The surface covered by the binder was a largely nonpolar patch of helices, with a charged arginine and an adjoining loop, on the RNA polymerase Sigma70_r4_2 domain from Tuwongella immobilis. The binder was a nanobody, which met this surface with its three binding loops, CDR1, CDR2 and CDR3.

Target sequence: MEESEWARLLKPLTPHQRKILSLRYRIGLSEKEVAIMLGLSESTIGTTCAHCIRELRSLFSHTNTRLAAAS

Starting nanobody: QVQLQESGGGLVQAGESLRLSCAASGGPVFLWVMGWFRQAPGKEREFVASIDWIDGSTYAMDFVKGRFTISRDNSKNTLYLQMNSLKPEDTAVYYCAADRGGRGSTRPEDYDYWGQGTQVTVSS

Here is the predicted structure of the unmutated complex.
């Protein structure tokens, strides 16, 4: 996927969330590796990723709601 | 533009195997649930199996469990269906499909992108 399309896909997310997802899914680092790199817990990385994935998926669902509930 | 391209269909004898492939491009495949559907002549399109691209979890209908295996290759954005112990009743057009919402539904109307289909014919 082109960098510009990646950026567009993640536009609904905060800059912090975009950095975490990019490291996880564009670069391909593990949760542990991202946690070490950013000085966060693995649990925080995992929770952030799960929330972001749910948010992005909901934007494309046929039953999509615009309200992004906290995970 | 999102494209799904199936390949690997053909004519085989009962008991033989086929492996279907579906190459996906033009979208954020890593977010999707992808699946296989089939449509026999005169019948409605029916769900076969699906895989969540992120965690690799799979779900398959009971009529194919133990015979068909869905899998993916992340490096190629390619979905596979390994079909073993084929029966004449498996004769159908097989479709690759993608659900952008990642719901893992078994209903065709919940899938956003479709391939053109590949014919599988199993003779007895």
């Amino acid at each position: 996927m082109e960098e510009s399309e990646w950026a567009r896909l993640l536009k609904p997310l905060t800059p912090h969330q975009r950095k975490i997802l990019s490291l996880r899914y564009r670069i391909g680092l593990s949760e542990k590796e991202v946690a070490i790199m950013l000085g966060l817990s693995e649990s925080t990385i995992g929770t952030t990723c799960a929330h972001c994935i749910r948010e992005l998926r909901s934007l494309f669902s046929h039953t999509n709601t615009r309200l992004a509930a906290a995970s | 533009q999102v494209q799904l391209q199936e390949s690997g269909g053909g004519l085989v004898q009962a008991g033989e195997s086929l492996r279907l492939s579906c190459a996906a491009s033009g979208g954020p495949v890593f977010l999707w649930v992808m699946g296989w559907f089939r449509q026999a002549p005169g019948k409605e399109r029916e769900f076969v199996a699906s895989i969540d691209w992120i965690d690799g979890s799979t779900y398959a209908m009971d009529f194919v469990k133990g015979r068909f295996t869905i899998s993916r290759d992340n490096s190629k954005n390619t979905l596979y269906l390994q079909m073993n112990s084929l029966k004449p009743e498996d004769t159908a057009v097989y479709y690759c499909a993608a659900d952008r919402g990642g719901r893992g539904s078994t209903r065709p109307e919940d899938y956003d992108y479709w391939g053109q289909g590949t014919q599988v014919t199993v003779s007895s």

All structures and effects on binding were computed, not measured. Residues are numbered sequentially along each chain, not by an antibody scheme.

At the outset, the binder's Phe30 lay against target Trp6, Leu9 and Tyr25, and its Asp52 formed a salt bridge with target Arg57. Each mutant was made from, and compared with, the best design up to that point, called the reference.

## Mutant 1: R100D+D112N

In CDR3, Arg100 rested on target Phe60, and Asp112 was hydrogen-bonded to target His62. As a result of R100D+D112N, predicted affinity increased, and the mutant became the reference.

Asp100 formed hydrogen bonds to target Ser61 and the backbone of His62, whereas Asn112 only grazed target Thr63. In CDR1, Leu31 traded packing against target Ile53 for Arg57, and Pro28 left target Met1. A short carboxylate probably suited the donors of the target loop, although this mutant did not separate the two changes.

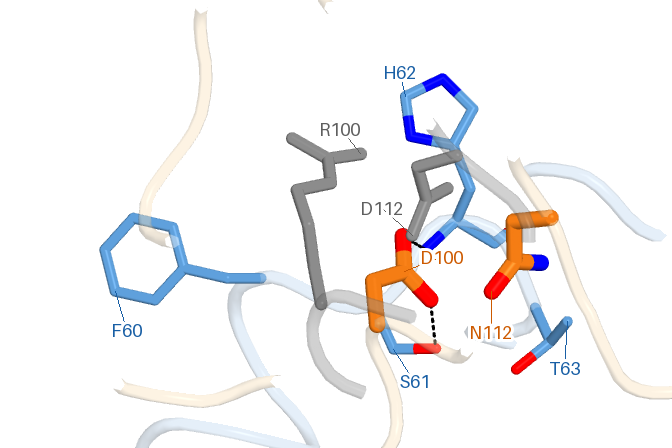
R100D+D112N near target Phe60, Ser61, His62 and Thr63, with old side chains gray, new ones orange and target residues blue. Only one of the repeated predictions is pictured each time, with dashes for its possible hydrogen bonds; the discussion ignores those that don't recur across predictions.

## Mutant 2: D100R+R103K

Here D100R+R103K was examined, replacing the aspartate bonded to target Ser61 and His62 and a CDR3 arginine that touched target Thr63. Predicted binding was greatly diminished, and no reliable complex emerged. Loss of the aspartate's hydrogen bonds was a plausible cause, but R103K may have contributed.

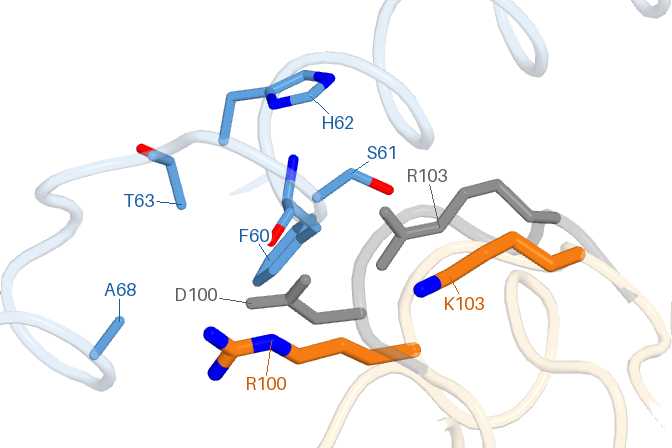
D100R+R103K beside target Phe60, Ser61, His62 and Thr63.

## Mutant 3: G102P

G102P altered a CDR3 glycine that just brushed target Arg57. The variant was predicted to bind the target worse. Pro102 packed against that arginine and binder Phe30 reached target Ile53, but binder Asp100 lost its hydrogen bond to target Ser61. The rigid ring may have strained CDR3 enough to outweigh the added packing.

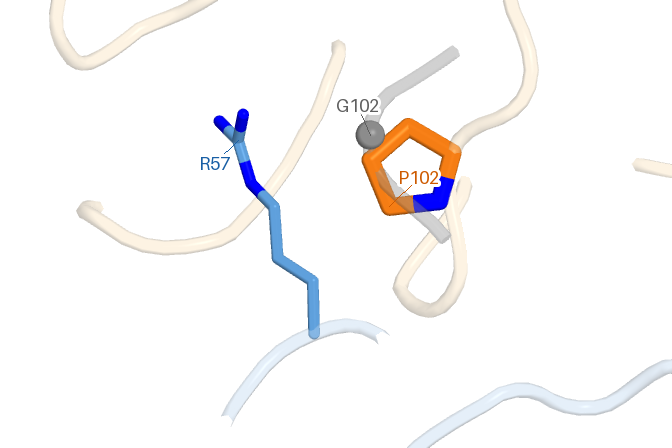
G102P beside target Arg57.

## Mutant 4: L31S+R103W

L31S+R103W altered two loops. Binder Leu31 sat among target Leu9, Leu56, Arg57 and Phe60, its backbone hydrogen-bonded to Arg57, while binder Arg103 touched target Thr63. As a result of the pair, computed affinity fell sharply, and the nanobody could not be placed with confidence. Serine may have left the nonpolar site unfilled, or tryptophan may have crowded CDR3.

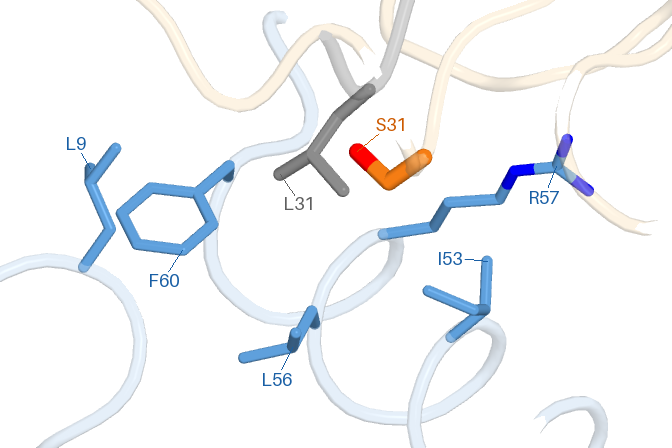
The L31S change among target Leu9, Ile53, Leu56, Arg57 and Phe60.

## Mutant 5: L31T

L31T was examined alone, at the same CDR1 leucine amid the target's helices. Modelled binding was severely weakened, with no dependable geometry to inspect. Threonine is shorter and more polar than leucine and branches close to the backbone, so it probably could not reproduce the packing against target Leu9, Leu56 and Phe60.

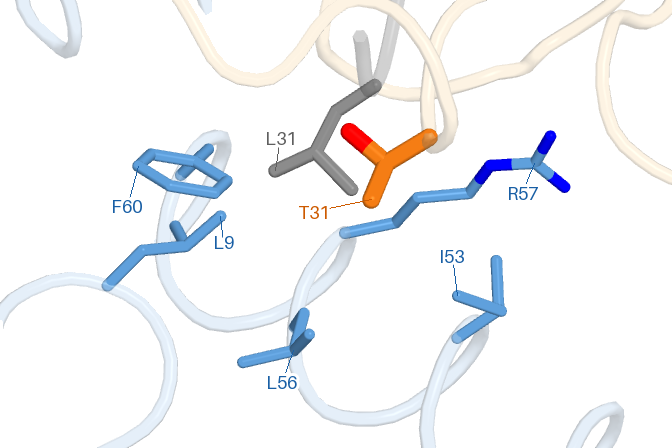
L31T among target Leu9, Leu56, Arg57 and Phe60.

## Mutant 6: D100P

D100P put proline in place of the CDR3 aspartate that engaged target Ser61 and the His62 backbone. The variant was predicted to bind far worse, and its position on the target was uncertain. Proline's side chain cannot accept hydrogen bonds, which likely mattered, and its ring may also have distorted the loop.

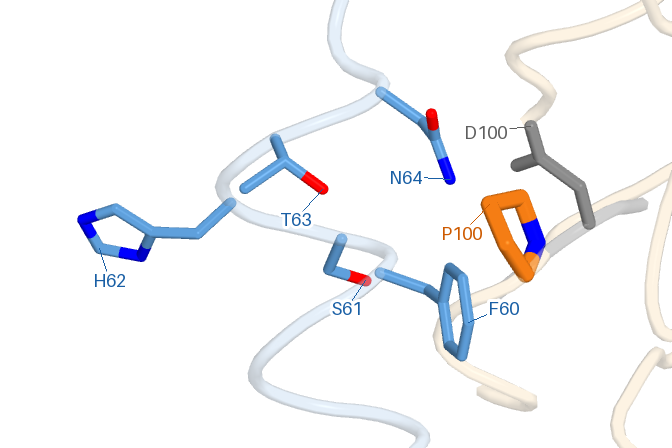
D100P along the target segment from Phe60 to Asn64.

## Mutant 7: G101L

G101L added a side chain to CDR3 where glycine made only glancing contact with target Arg57 and Ser61. As a result, predicted affinity increased greatly, and the change joined R100D+D112N in the reference.

Leu101 lay against target Ser61. Binder Asp100 lost its bond to that serine, but both it and binder Asn112 gained hydrogen bonds to target His62, and binder Pro28 met target Phe60. The leucine probably filled a gap and seated CDR3 more favorably around the histidine.

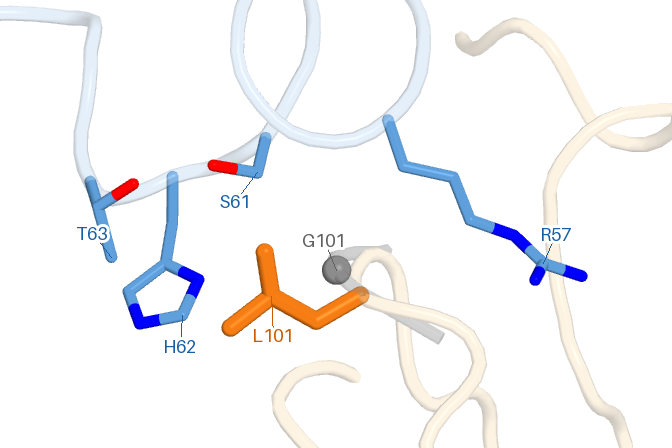
G101L near target Arg57, Ser61, His62 and Thr63.

## Mutant 8: L31K+L101F

Here L31K+L101F was examined, replacing the CDR1 leucine on the helical patch and the CDR3 leucine on target Ser61. Computed binding was much diminished, and no trustworthy arrangement was found. Burying a charged lysine among nonpolar groups was a likely penalty, although the effect of the bulkier phenylalanine could not be separated from it.

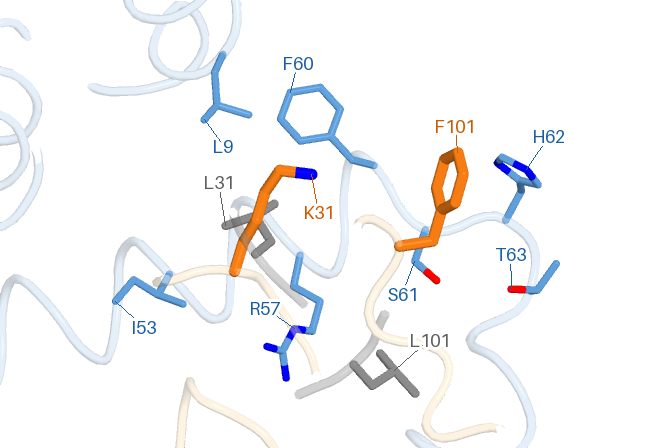
L31K+L101F with target Leu9, Arg57, Phe60 and Ser61.

## Mutant 9: P28W

P28W enlarged a CDR1 residue whose only partner was target Phe60. The variant was predicted to bind the target better and became the reference.

Trp28 kept that contact and extended to target Glu5, Arg8, Leu9 and Ala70, also forming a hydrogen bond to the backbone of target Leu67. The broad indole, which offers both packing surface and an NH donor, appeared to bridge the target's first helix and its C-terminal tail.

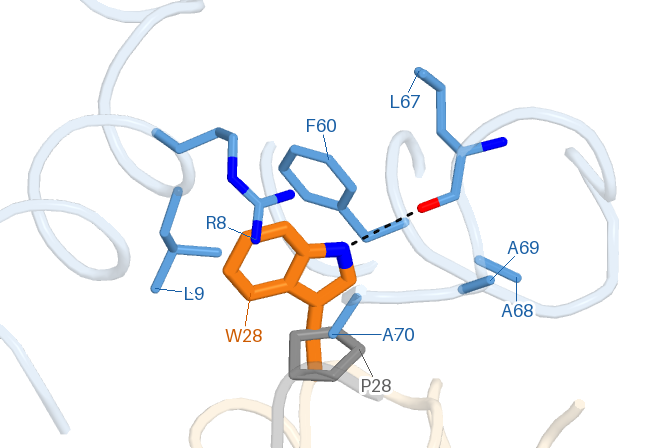
P28W among target Arg8, Leu9, Phe60, Leu67 and Ala70.

## Mutant 10: I54F

I54F introduced an aromatic ring in CDR2, where isoleucine rested against target Tyr25 and Ile53. As a result, expected affinity decreased. Phe54 touched the same residues, so the contacts did not explain the loss; the larger, flat ring may simply have fitted less well.

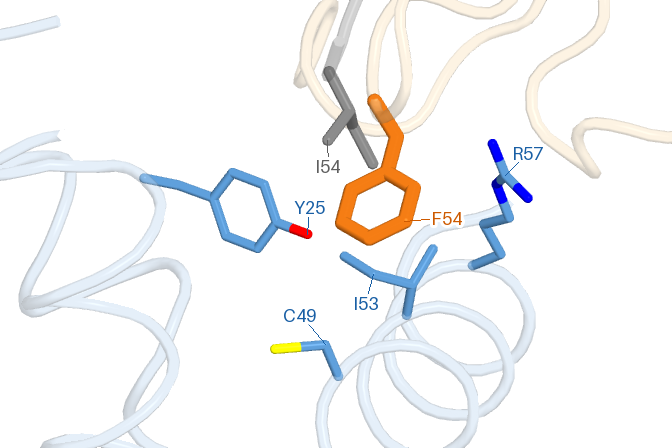
I54F beside target Tyr25, Cys49, Ile53 and Arg57.

## Mutant 11: L31T

L31T was examined again, now in a binder carrying Trp28 and Leu101, with Leu31 still against target Leu9, Leu56, Arg57 and Phe60. Predicted binding was drastically reduced, and the complex was poorly defined. The gains elsewhere apparently could not compensate for this leucine's nonpolar packing.

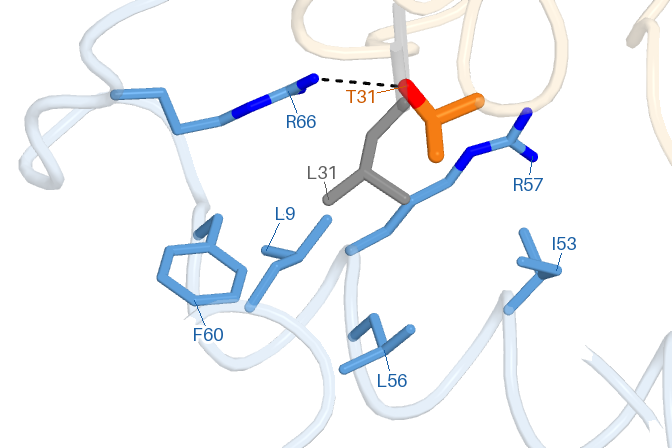
L31T with target Leu9, Leu56, Arg57, Phe60 and Arg66.

## Mutant 12: N112Q

N112Q lengthened the CDR3 amide that both touched and hydrogen-bonded to target His62. The variant was predicted to bind about as well, and the reference was kept. Gln112 stayed against the histidine without the hydrogen bond, suggesting that this bond contributed little.

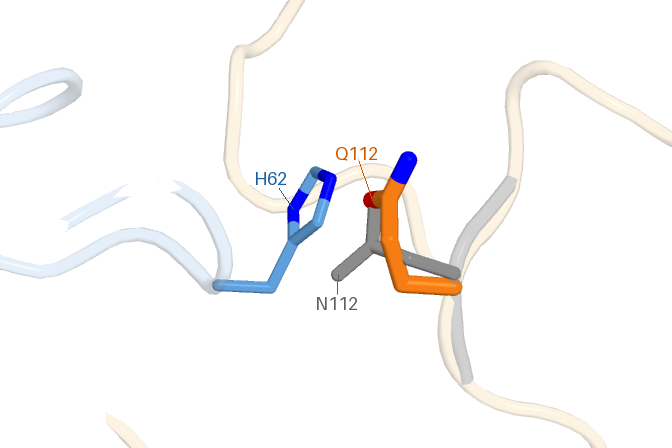
N112Q beside target His62.

## Mutant 13: D100Q

D100Q replaced the aspartate that by now lay against target Ser61 and His62, bonding to both the backbone and side chain of the histidine. As a result, modelled affinity dropped steeply, leaving no reliable view of the contacts. Since glutamine can also form hydrogen bonds, the site seemed to need aspartate's short reach, its charge, or both.

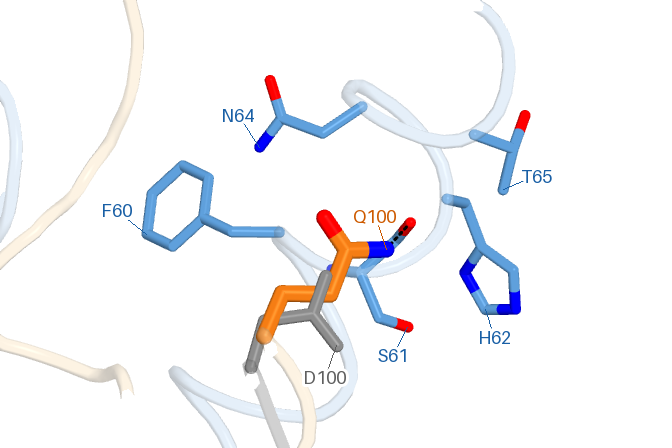
D100Q near target Phe60, Ser61, His62 and Asn64.

## Mutant 14: N112D

Here N112D was examined, returning the asparagine on target His62 to the starting aspartate. Predicted binding was essentially unaffected, and the reference retained Asn112. Asp112 preserved both the packing and the hydrogen bond. This indifference pointed to R100D as the useful change in the first mutant, although the background had since changed.

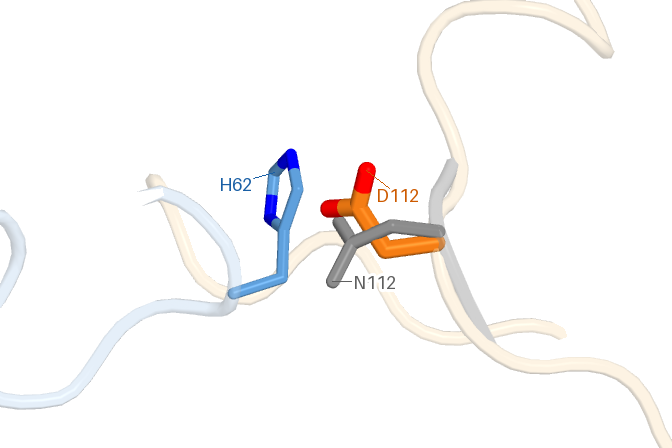
N112D beside target His62.

## Mutant 15: I54V+Y113H

I54V+Y113H shortened the CDR2 isoleucine on target Tyr25 and Ile53 and replaced a CDR3 tyrosine that skimmed target His62 and Ala68. The variant was predicted to bind much worse, with no well-defined binding mode. Valine may have left a gap, or the tyrosine may have supported the shape of CDR3; neither change was tested alone.

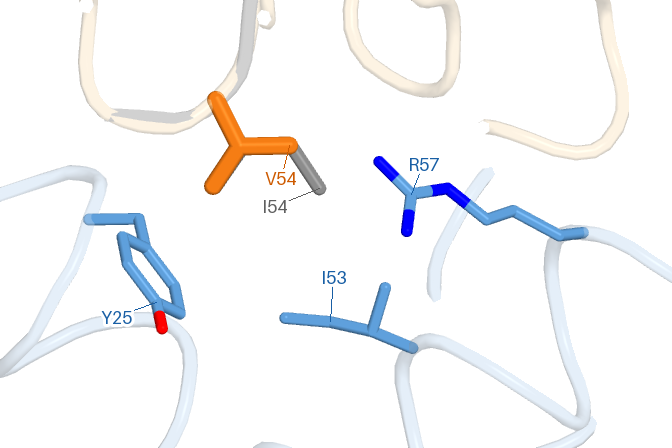
The I54V change, overlaid on the reference pose, near target Tyr25, Ile53 and Arg57.

## Mutant 16: W28L

W28L exchanged the CDR1 tryptophan spanning the target's first helix, Phe60 and tail for leucine. As a result, computed affinity decreased sharply. Leu28 reached only target Phe60, and the hydrogen bond to target Leu67 was gone. Nonpolar character alone seemed no substitute for the indole's breadth and donor group.

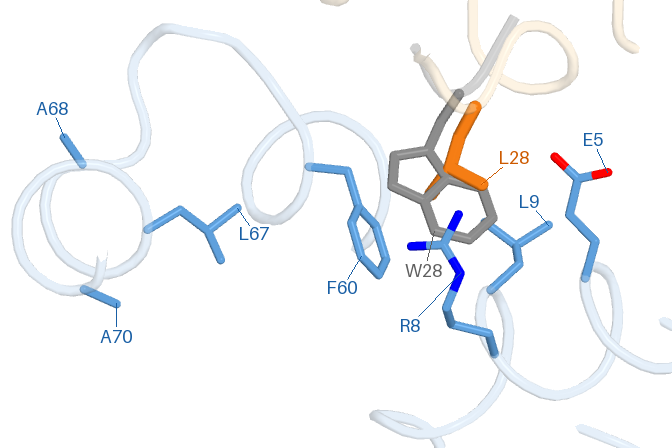
W28L among target Glu5, Arg8, Leu9, Phe60, Leu67 and Ala70.

## Mutant 17: G26M

G26M was examined at a CDR1 glycine joined to target Ala70 by a hydrogen bond between the two backbones. Predicted binding was strongly diminished, and the nanobody's placement became uncertain. Glycine permits close approach and unusual backbone angles, either of which methionine may have prevented.

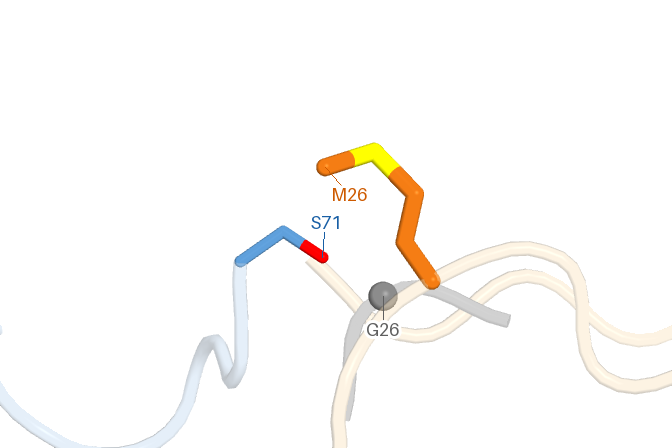
G26M, overlaid on the reference pose, near target Ser71.

## What the predictions favored

The best design was mutant 9, which carried P28W+R100D+G101L+D112N and was predicted to bind far better than the starting nanobody, with a confidently modelled interface.

Final sequence: QVQLQESGGGLVQAGESLRLSCAASGGWVFLWVMGWFRQAPGKEREFVASIDWIDGSTYAMDFVKGRFTISRDNSKNTLYLQMNSLKPEDTAVYYCAADDLGRGSTRPEDYNYWGQGTQVTVSS

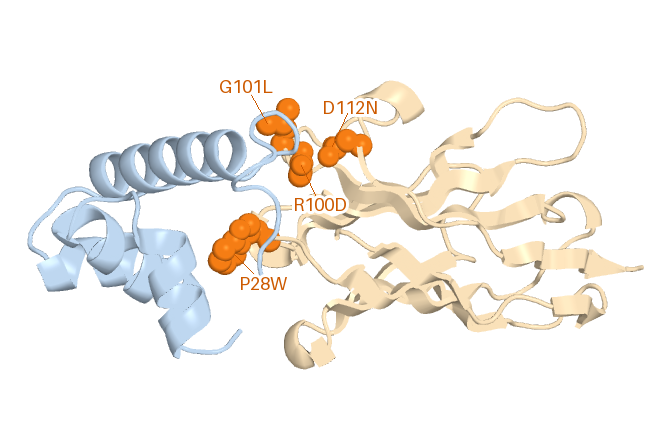
The whole final complex, with the target pale blue, the binder pale orange and side chains that differ from the start as orange spheres.

On the target's helices, the predictions favored well-fitted nonpolar side chains: binder Leu31 against target Leu9, Leu56 and Phe60, binder Ile54 against target Tyr25 and Ile53, and binder Trp28 reaching from the first helix to the tail. The binder's Phe30 packing and Asp52 salt bridge persisted, but neither residue was varied. Along the target's Ser61 and His62, the predictions favored a short, acidic Asp100 in the binder with leucine beside it at 101, while position 112 accepted asparagine, aspartate or glutamine.

The binder changes to avoid, by these predictions, were polar residues at 31, replacement of Asp100, a smaller side chain at 28, phenylalanine at 54, proline at 102, and methionine in place of Gly26, where the two backbones met.